# A nanobody against an Oceanospirillales acyl carrier protein

The target is an acyl carrier protein from Oceanospirillales.

Target sequence: MINNEKLIDILVKSGVDVEKENIHAEQSFEDMGLDSLDMFNFFTEIDEQLGVEIPDDDFEGMNNLDEVRLYLVSKLDG

Starting nanobody, numbered sequentially along the chain: QVQLQESGGGSVQAGGSLRLSCVASGSTLRIIATDWYRQAPGKQRELVAGIFSSGGKRYGDFVKGRFTISRDNAKNTVYLQMDSLKPEDTAVYYCAALYRIGPRTPARYWGHGTQVTVSS

Computed backbone of the complex, before any changes:
Amino acid sequence: MINNEKLIDILVKSGVDVEKENIHAEQSFEDMGLDSLDMFNFFTEIDEQLGVEIPDDDFEGMNNLDEVRLYLVSKLDG
Amino acid sequence: QVQLQESGGGSVQAGGSLRLSCVASGSTLRIIATDWYRQAPGKQRELVAGIFSSGGKRYGDFVKGRFTISRDNAKNTVYLQMDSLKPEDTAVYYCAALYRIGPRTPARYWGHGTQVTVSS
Repeated sequence: MINNEKLIDILVKSGVDVEKENIHAEQSFEDMGLDSLDMFNFFTEIDEQLGVEIPDDDFEGMNNLDEVRLYLVSKLDG
Repeated sequence: QVQLQESGGGSVQAGGSLRLSCVASGSTLRIIATDWYRQAPGKQRELVAGIFSSGGKRYGDFVKGRFTISRDNAKNTVYLQMDSLKPEDTAVYYCAALYRIGPRTPARYWGHGTQVTVSS
């Protein structure tokens, strides 16, 4: 089961320069100050931990952790 | 090898406009995203705007609708249109291109920067 706490842990593990306590699932990545490399590293860590490859073309469609969670649920529900 | 060349910088009065260009060459690898950064003396480099290869755009808080990022794939060029310029926009502006060089391996390449100076 994918939840927001897990995704926050993955985001921190991927190396973002944001304190875990300040990460909120509804806050946009833009407002968090994440650049394209941060997003790449986050999605790579998702692949490493959860086995879901996110194609480059899908990067733009996810603007916050809630949207990433919904994306992952859709890919894991089969 | 990958080369990024910025152009379009210069001096303008407050309220003026500049259009920066970033031309990428030297690789057949897929560009994931192109980002513009700026750095003023004594300050940290900060994200100005970014565009994903699929067209999604992002802007720094301070932009407030004054800047527009766009891409011309035929020319392999990313533009930053800067309108309503303020003295605090004075900085060296850098483009950076993010490439996927392996399944889980990124590479980010930087241009040399172009100076933007906005006089009051």

All structures and effects on binding described here are computed predictions, not laboratory measurements.

## The loops around target Phe40 and Glu60

The first mutant combines Phe52Tyr in the binder's CDR2 with Arg100Trp in CDR3. Phe52 rests against target Phe59 and Glu60, while Arg100 lies on target Phe40 and forms a salt bridge with Asp56. The pair is predicted to be very harmful. The model cannot place the binder reliably, so neither the added hydroxyl nor the lost charge can be singled out.

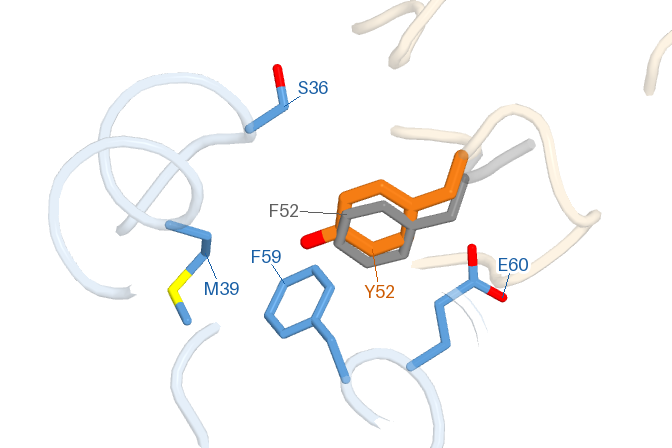
Phe52Tyr near target Ser36, Met39, Phe59 and Glu60, with the old side chain gray, the new one orange and target residues blue. Throughout, dashed lines are the polar contacts of just the one model drawn; only those that persist from model to model count as bonds in the text.

Ser53Thr and Arg58Ser both alter CDR2, where Ser53 has no lasting contact and Arg58 only grazes target Glu30, Leu34, Asp35 and Ser36. Predicted binding is essentially unchanged. Ser58 settles against Glu30, suggesting that the arginine contributes little. The starting design stays in place.

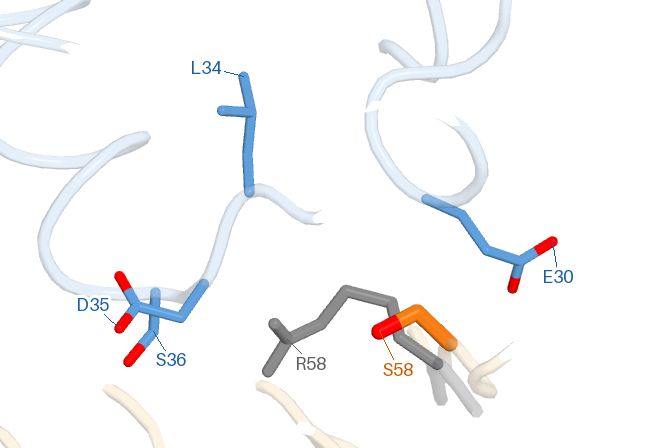
Arg58Ser beside target Glu30, Leu34, Asp35 and Ser36.

Arg30His in CDR1 and Arg100Ala replace the salt-bridge partners of target Asp57 and Asp56, respectively. This mutant badly underperforms in silico. Neither new residue holds on to the target, and CDR2 loses contacts with Glu60. Giving up two positive charges against an acidic surface is the likely cost.

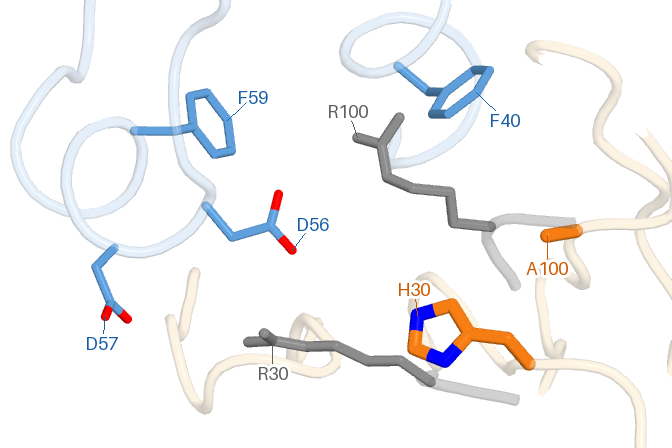
Arg100Ala and Arg30His with target Phe40, Asp56, Asp57 and Phe59.

Arg30Thr and Arg100Asn replace the same arginines, alongside Gly55Tyr at a CDR2 position that skims target Glu60. Predicted binding is sharply reduced. Thr30 and Asn100 make no lasting contact, and Tyr55 still only skims Glu60. Neutral polar groups apparently fail to make up for the charges, although the tyrosine may share the blame.

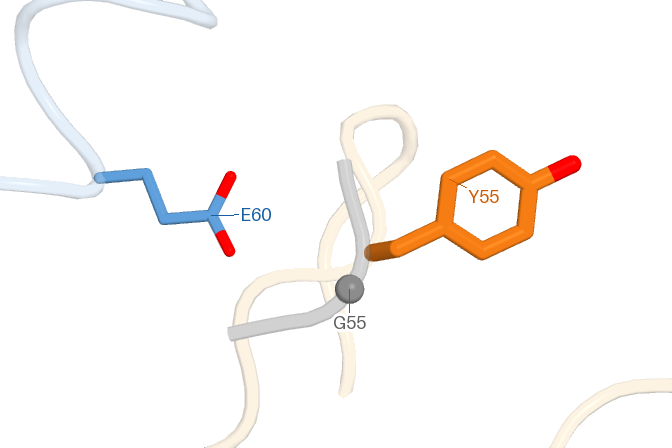
Gly55Tyr near target Glu60.

## CDR2 and the surface around target Ser36

Ser54Gly removes a side chain that touches and hydrogen-bonds to target Glu60, and Arg58Tyr replaces the loosely engaged arginine. Together they are predicted to be helpful, and this becomes the best design so far. Gly54 bonds to Glu60 through its backbone, while Tyr58 lies against target Glu30 and hydrogen-bonds to the backbone of Ser36. A rigid ring with a polar tip plausibly fits better than a flexible chain, though either swap could supply the gain.

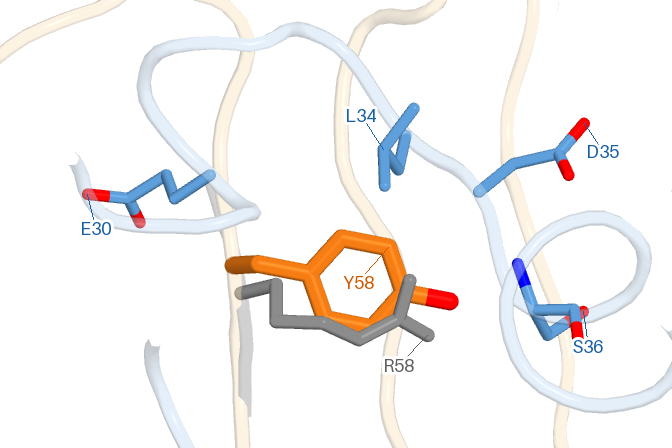
Arg58Tyr among target Glu30, Leu34, Asp35 and Ser36.

Asp35Asn in CDR1 is paired with Arg100Phe. Binder Asp35 hydrogen-bonds to the side chain and backbone of target Ser36, despite sitting near the target's own Asp35, and Arg100 still spans target Phe40 and Asp56. The mutant falls far behind in silico and has no dependable docking position. Any relief of charge repulsion seems outweighed by the lost salt bridge, altered hydrogen bonding, or both.

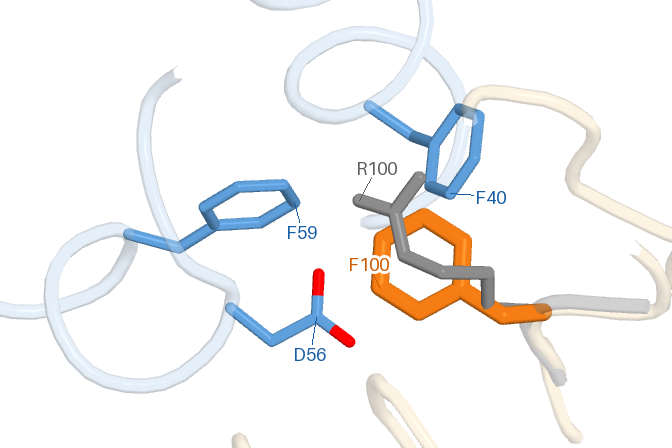
Arg100Phe, laid onto the earlier design's pose, with target Phe40, Asp56 and Phe59.

Phe52Trp enlarges the ring on target Phe59 and Glu60, and Pro103Arg replaces a CDR3 residue with no regular contact. Predicted binding is improved, and both swaps are carried forward. Trp52 extends its reach to target Ser36 and Met39, and Arg103 forms salt bridges with target Asp47 and Glu53. Broader nonpolar coverage and added charge pairing could each contribute.

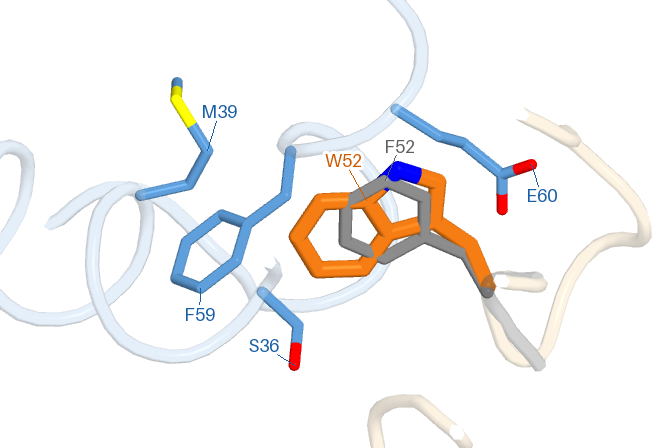
Phe52Trp against target Ser36, Met39, Phe59 and Glu60.

Asp35Tyr replaces the binder's partner for target Ser36, while Gly55Ala alters a residue whose backbone now bonds to target Glu60. The combination is predicted to be severely harmful. No reliable complex emerges, perhaps because a bulky ring cannot reproduce the short aspartate's hydrogen bonds, though the alanine's effect is not separated.

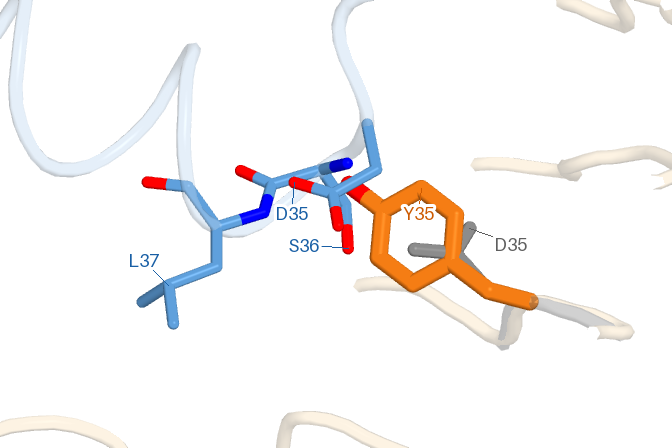
Asp35Tyr, laid onto the earlier design's pose, with target Asp35, Ser36 and Leu37.

## The rim and the target Glu30 side

Arg30Thr, Ile31Tyr and Arg108Gln come together. In CDR1, Arg30 pairs with target Asp57 and Ile31 has no stable contact; in CDR3, Arg108 pairs with target Asp35 and leans on Leu37. The mutant outperforms the best design so far in silico and takes its place. Thr30 only brushes target Asp56, Gln108 brushes Leu37, and Tyr31 stays clear. Binder framework Lys64 gains a salt bridge with target Glu30, but with two bridges lost, the contacts do not readily explain the gain. Since Arg30 is dispensable here, suspicion for the earlier arginine setbacks shifts toward position 100.

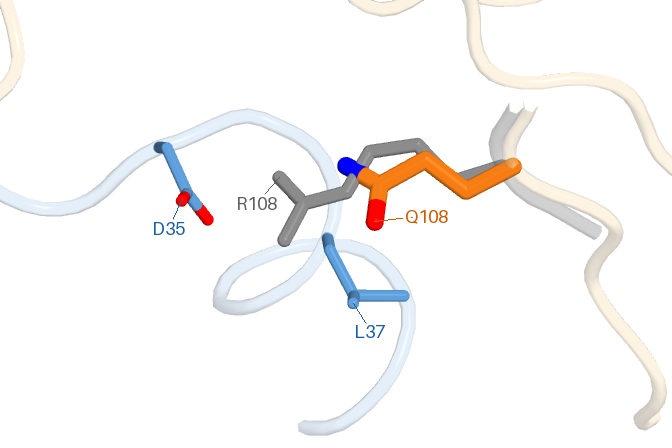
Arg108Gln near target Asp35 and Leu37.

Tyr58Phe removes the hydroxyl from the ring that contacts target Glu30 and Ser36, and Ala107Ile enlarges a CDR3 residue without a regular partner. Predicted binding is greatly reduced. Phe58 lies against target Glu30, Ser36 and Met39 without the hydrogen bond, and Ile107 finds no partner. Binder Tyr59 and Lys64 both lose their polar links to Glu30, suggesting that this edge loosens.

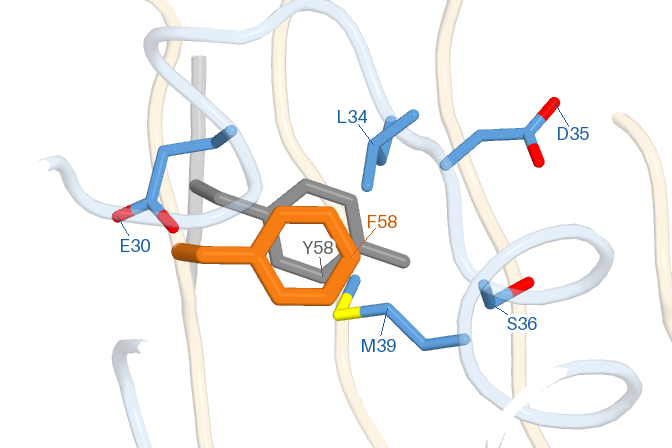
Tyr58Phe with target Glu30, Leu34, Asp35, Ser36 and Met39.

Tyr58Phe next accompanies Thr105Glu, at a CDR3 position just within reach of target Phe40. This pair is predicted to be harmless but is not adopted. Phe58 contacts target Glu30, Asp35 and Ser36, while Glu105 stays marginal. The hydroxyl therefore looks expendable, which points to Ile107, or its combination with Phe58, in the preceding drop.

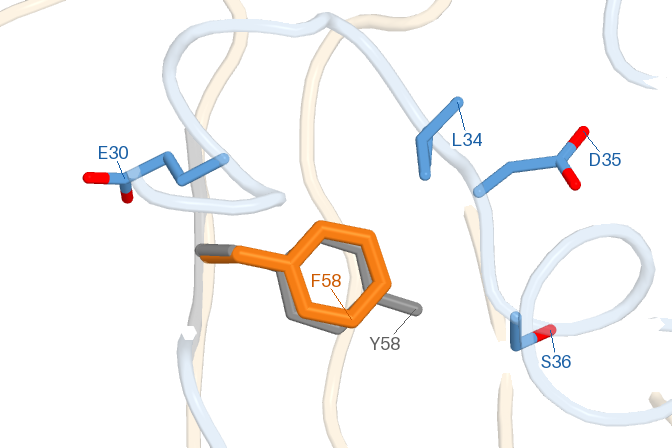
Tyr58Phe beside target Glu30, Leu34, Asp35 and Ser36.

Gly55Ser and Gly102Ala add small side chains where the binder's glycines graze target Glu60 and Phe40, respectively. The mutant performs on a par in silico and is set aside. Ser55 remains peripheral and Ala102 has no steady contact, so both sites seem to have a little spare room. The binder's Lys64 bridge disappears, as in the previous mutant, at no evident cost.

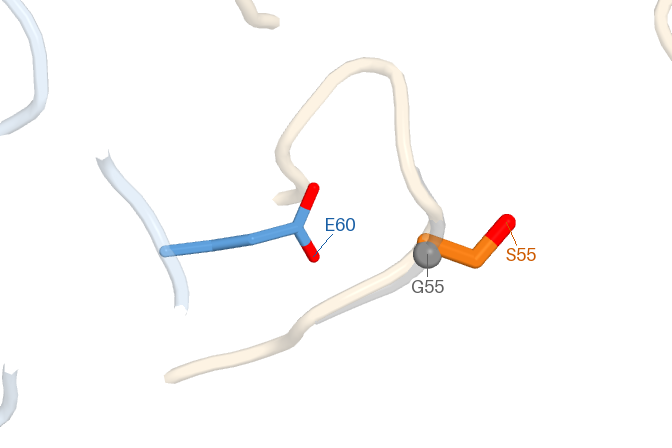
Gly55Ser near target Glu60.

## The target helix from Ser36 to Glu48 and its flanks

Tyr59Glu, Leu98Phe and Gly102Val are made together. In CDR2, the Tyr59 backbone bonds to target Glu30; in CDR3, Leu98 nestles against target Ser36, Leu37 and Phe40, and Gly102 skirts Phe40. Predicted binding is drastically reduced, and the binder's placement becomes uncertain. Crowding against the helix or repulsion between binder Glu59 and target Glu30 could be responsible.

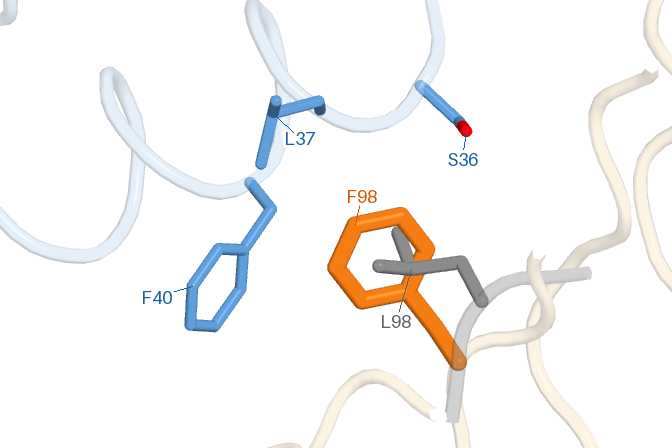
Leu98Phe with target Ser36, Leu37 and Phe40.

Gly55Tyr and Gly56Ala join Arg104Ile. Binder Gly55 grazes target Glu60 and Gly56 bonds to it through the backbone, while Arg104 in CDR3 lies along target Thr44, Asp47 and Glu48, forming a salt bridge with Asp47. The trio is predicted to be strongly harmful. Tyr55 gains hydrogen bonds to the backbone of target Asp56 and Glu60, but Ala56 disengages and Ile104 keeps only Thr44. The new contacts apparently cannot repay the lost bridge and the rearrangement around Glu60.

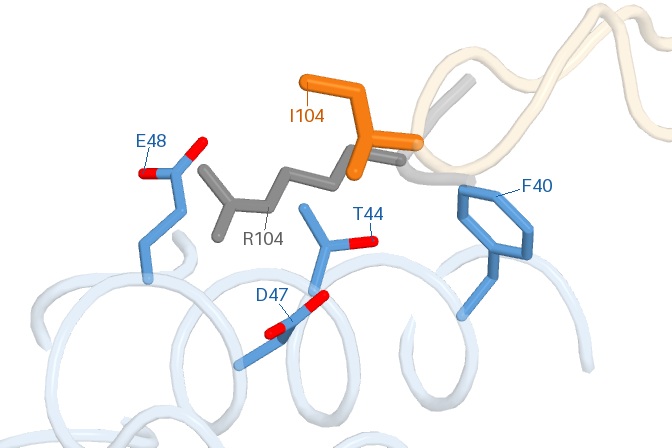
Arg104Ile with target Phe40, Thr44, Asp47 and Glu48.

Ile32Tyr replaces a CDR1 side chain resting on target Asp56 and Phe59, and Tyr59His alters the backbone partner of target Glu30. In silico, the mutant underperforms by a wide margin. His59 preserves its bond, but Tyr32 loses hold of the target and binder Tyr58 no longer bonds to Ser36. The ring at position 32 may fit poorly where a compact branched chain sits well.

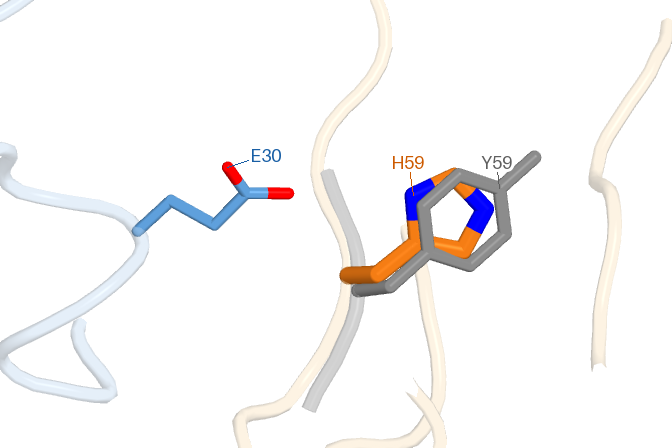
Tyr59His beside target Glu30.

Lys57Thr in CDR2 and Gly102Ser alter residues at the fringes of target Glu30 and Phe40, respectively. Predicted binding is about the same, so neither is kept. Both replacements touch just as lightly, consistent with positions that bear little load.

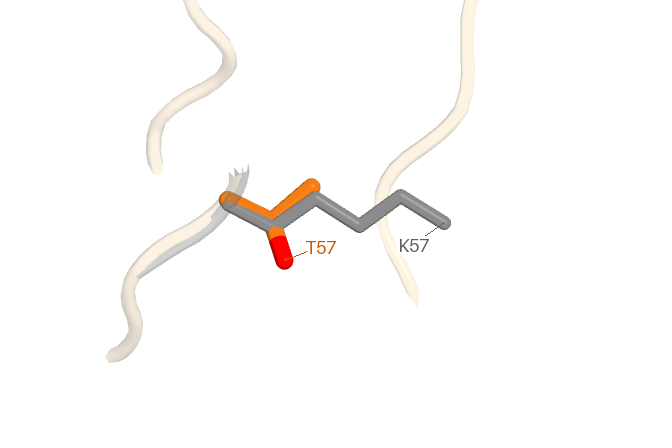
Lys57Thr, with no target residue close enough to be drawn.

Ile101Ala and Pro106Ala trim CDR3, where Ile101 lacks a steady partner and Pro106 sits on target Leu37 and Phe40. The swaps are predicted to be harmless, though not helpful, and are left behind. Ala106 retains only Phe40, which binder Ile32 now also reaches, perhaps compensating.

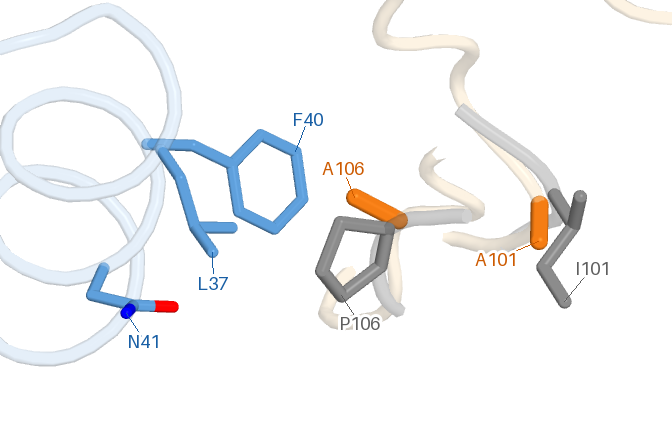
Pro106Ala and Ile101Ala near target Leu37, Phe40 and Asn41.

Asp35Ile, Tyr58Phe and Arg100Lys alter the binder's two hydrogen-bond partners for target Ser36 and its link to target Phe40 and Asp56. Predicted binding is heavily reduced, with no trustworthy arrangement of the complex. Because Phe58 is tolerated in another mutant, the likelier causes are isoleucine's inability to hydrogen-bond through its side chain or lysine's lack of a flat guanidinium group.

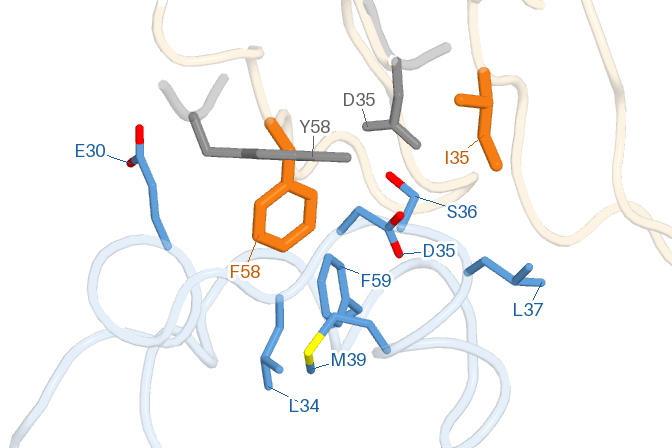
Tyr58Phe and Asp35Ile with target Glu30, Leu34, Asp35, Ser36, Leu37, Met39 and Phe59.

Lys57Thr and Pro106Ala recur together, replacing a faint contact with target Glu30 and the ring on target Leu37 and Phe40. The result is a tie in silico, and the best design so far stands. Thr57 stays peripheral and Ala106 again keeps Phe40, suggesting that the proline's contact with Leu37 is optional.

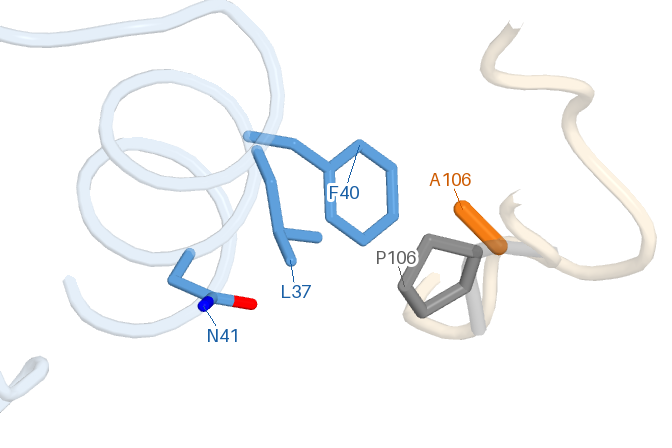
Pro106Ala near target Leu37, Phe40 and Asn41.

## What the target asks of a binder

The best design overall carries Arg30Thr, Ile31Tyr, Phe52Trp, Ser54Gly, Arg58Tyr, Pro103Arg and Arg108Gln. Its interface is modelled with confidence, and its predicted binding is greatly improved over the start.

Final sequence: QVQLQESGGGSVQAGGSLRLSCVASGSTLTYIATDWYRQAPGKQRELVAGIWSGGGKYYGDFVKGRFTISRDNAKNTVYLQMDSLKPEDTAVYYCAALYRIGRRTPAQYWGHGTQVTVSS

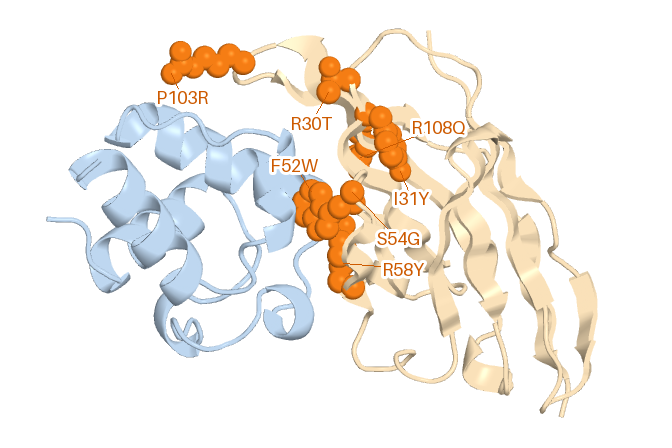
The final complex, with the target pale blue, the binder pale orange and side chains that differ from the start as orange spheres.

The predictions favor a nonpolar center with well-placed charges around it. On the binder, Trp52 covers target Met39 and Phe59, compact Leu98 meets Leu37 and Phe40, and Ile32 meets Phe59. Arginines at 100, 103 and 104 pair with target Asp56, Glu53 and Asp47. Binder Asp35 hydrogen-bonds to target Ser36, an aromatic ring at 58 lies against Glu30, and glycines at 54 and 56 offer their backbones to Glu60.

The predictions argue most consistently against replacing binder Asp35 or Arg100: every mutant that does so fares far worse, although each carries other swaps too. More tentatively, they disfavor extra bulk at binder positions 32, 56, 98 and 107, tyrosine at 55, and loss of the charge at 104. Positive charge is not needed everywhere, as the arginines at 30, 58 and 108 can go, and small replacements at 57, 101, 102 and 106 leave predicted binding about unchanged.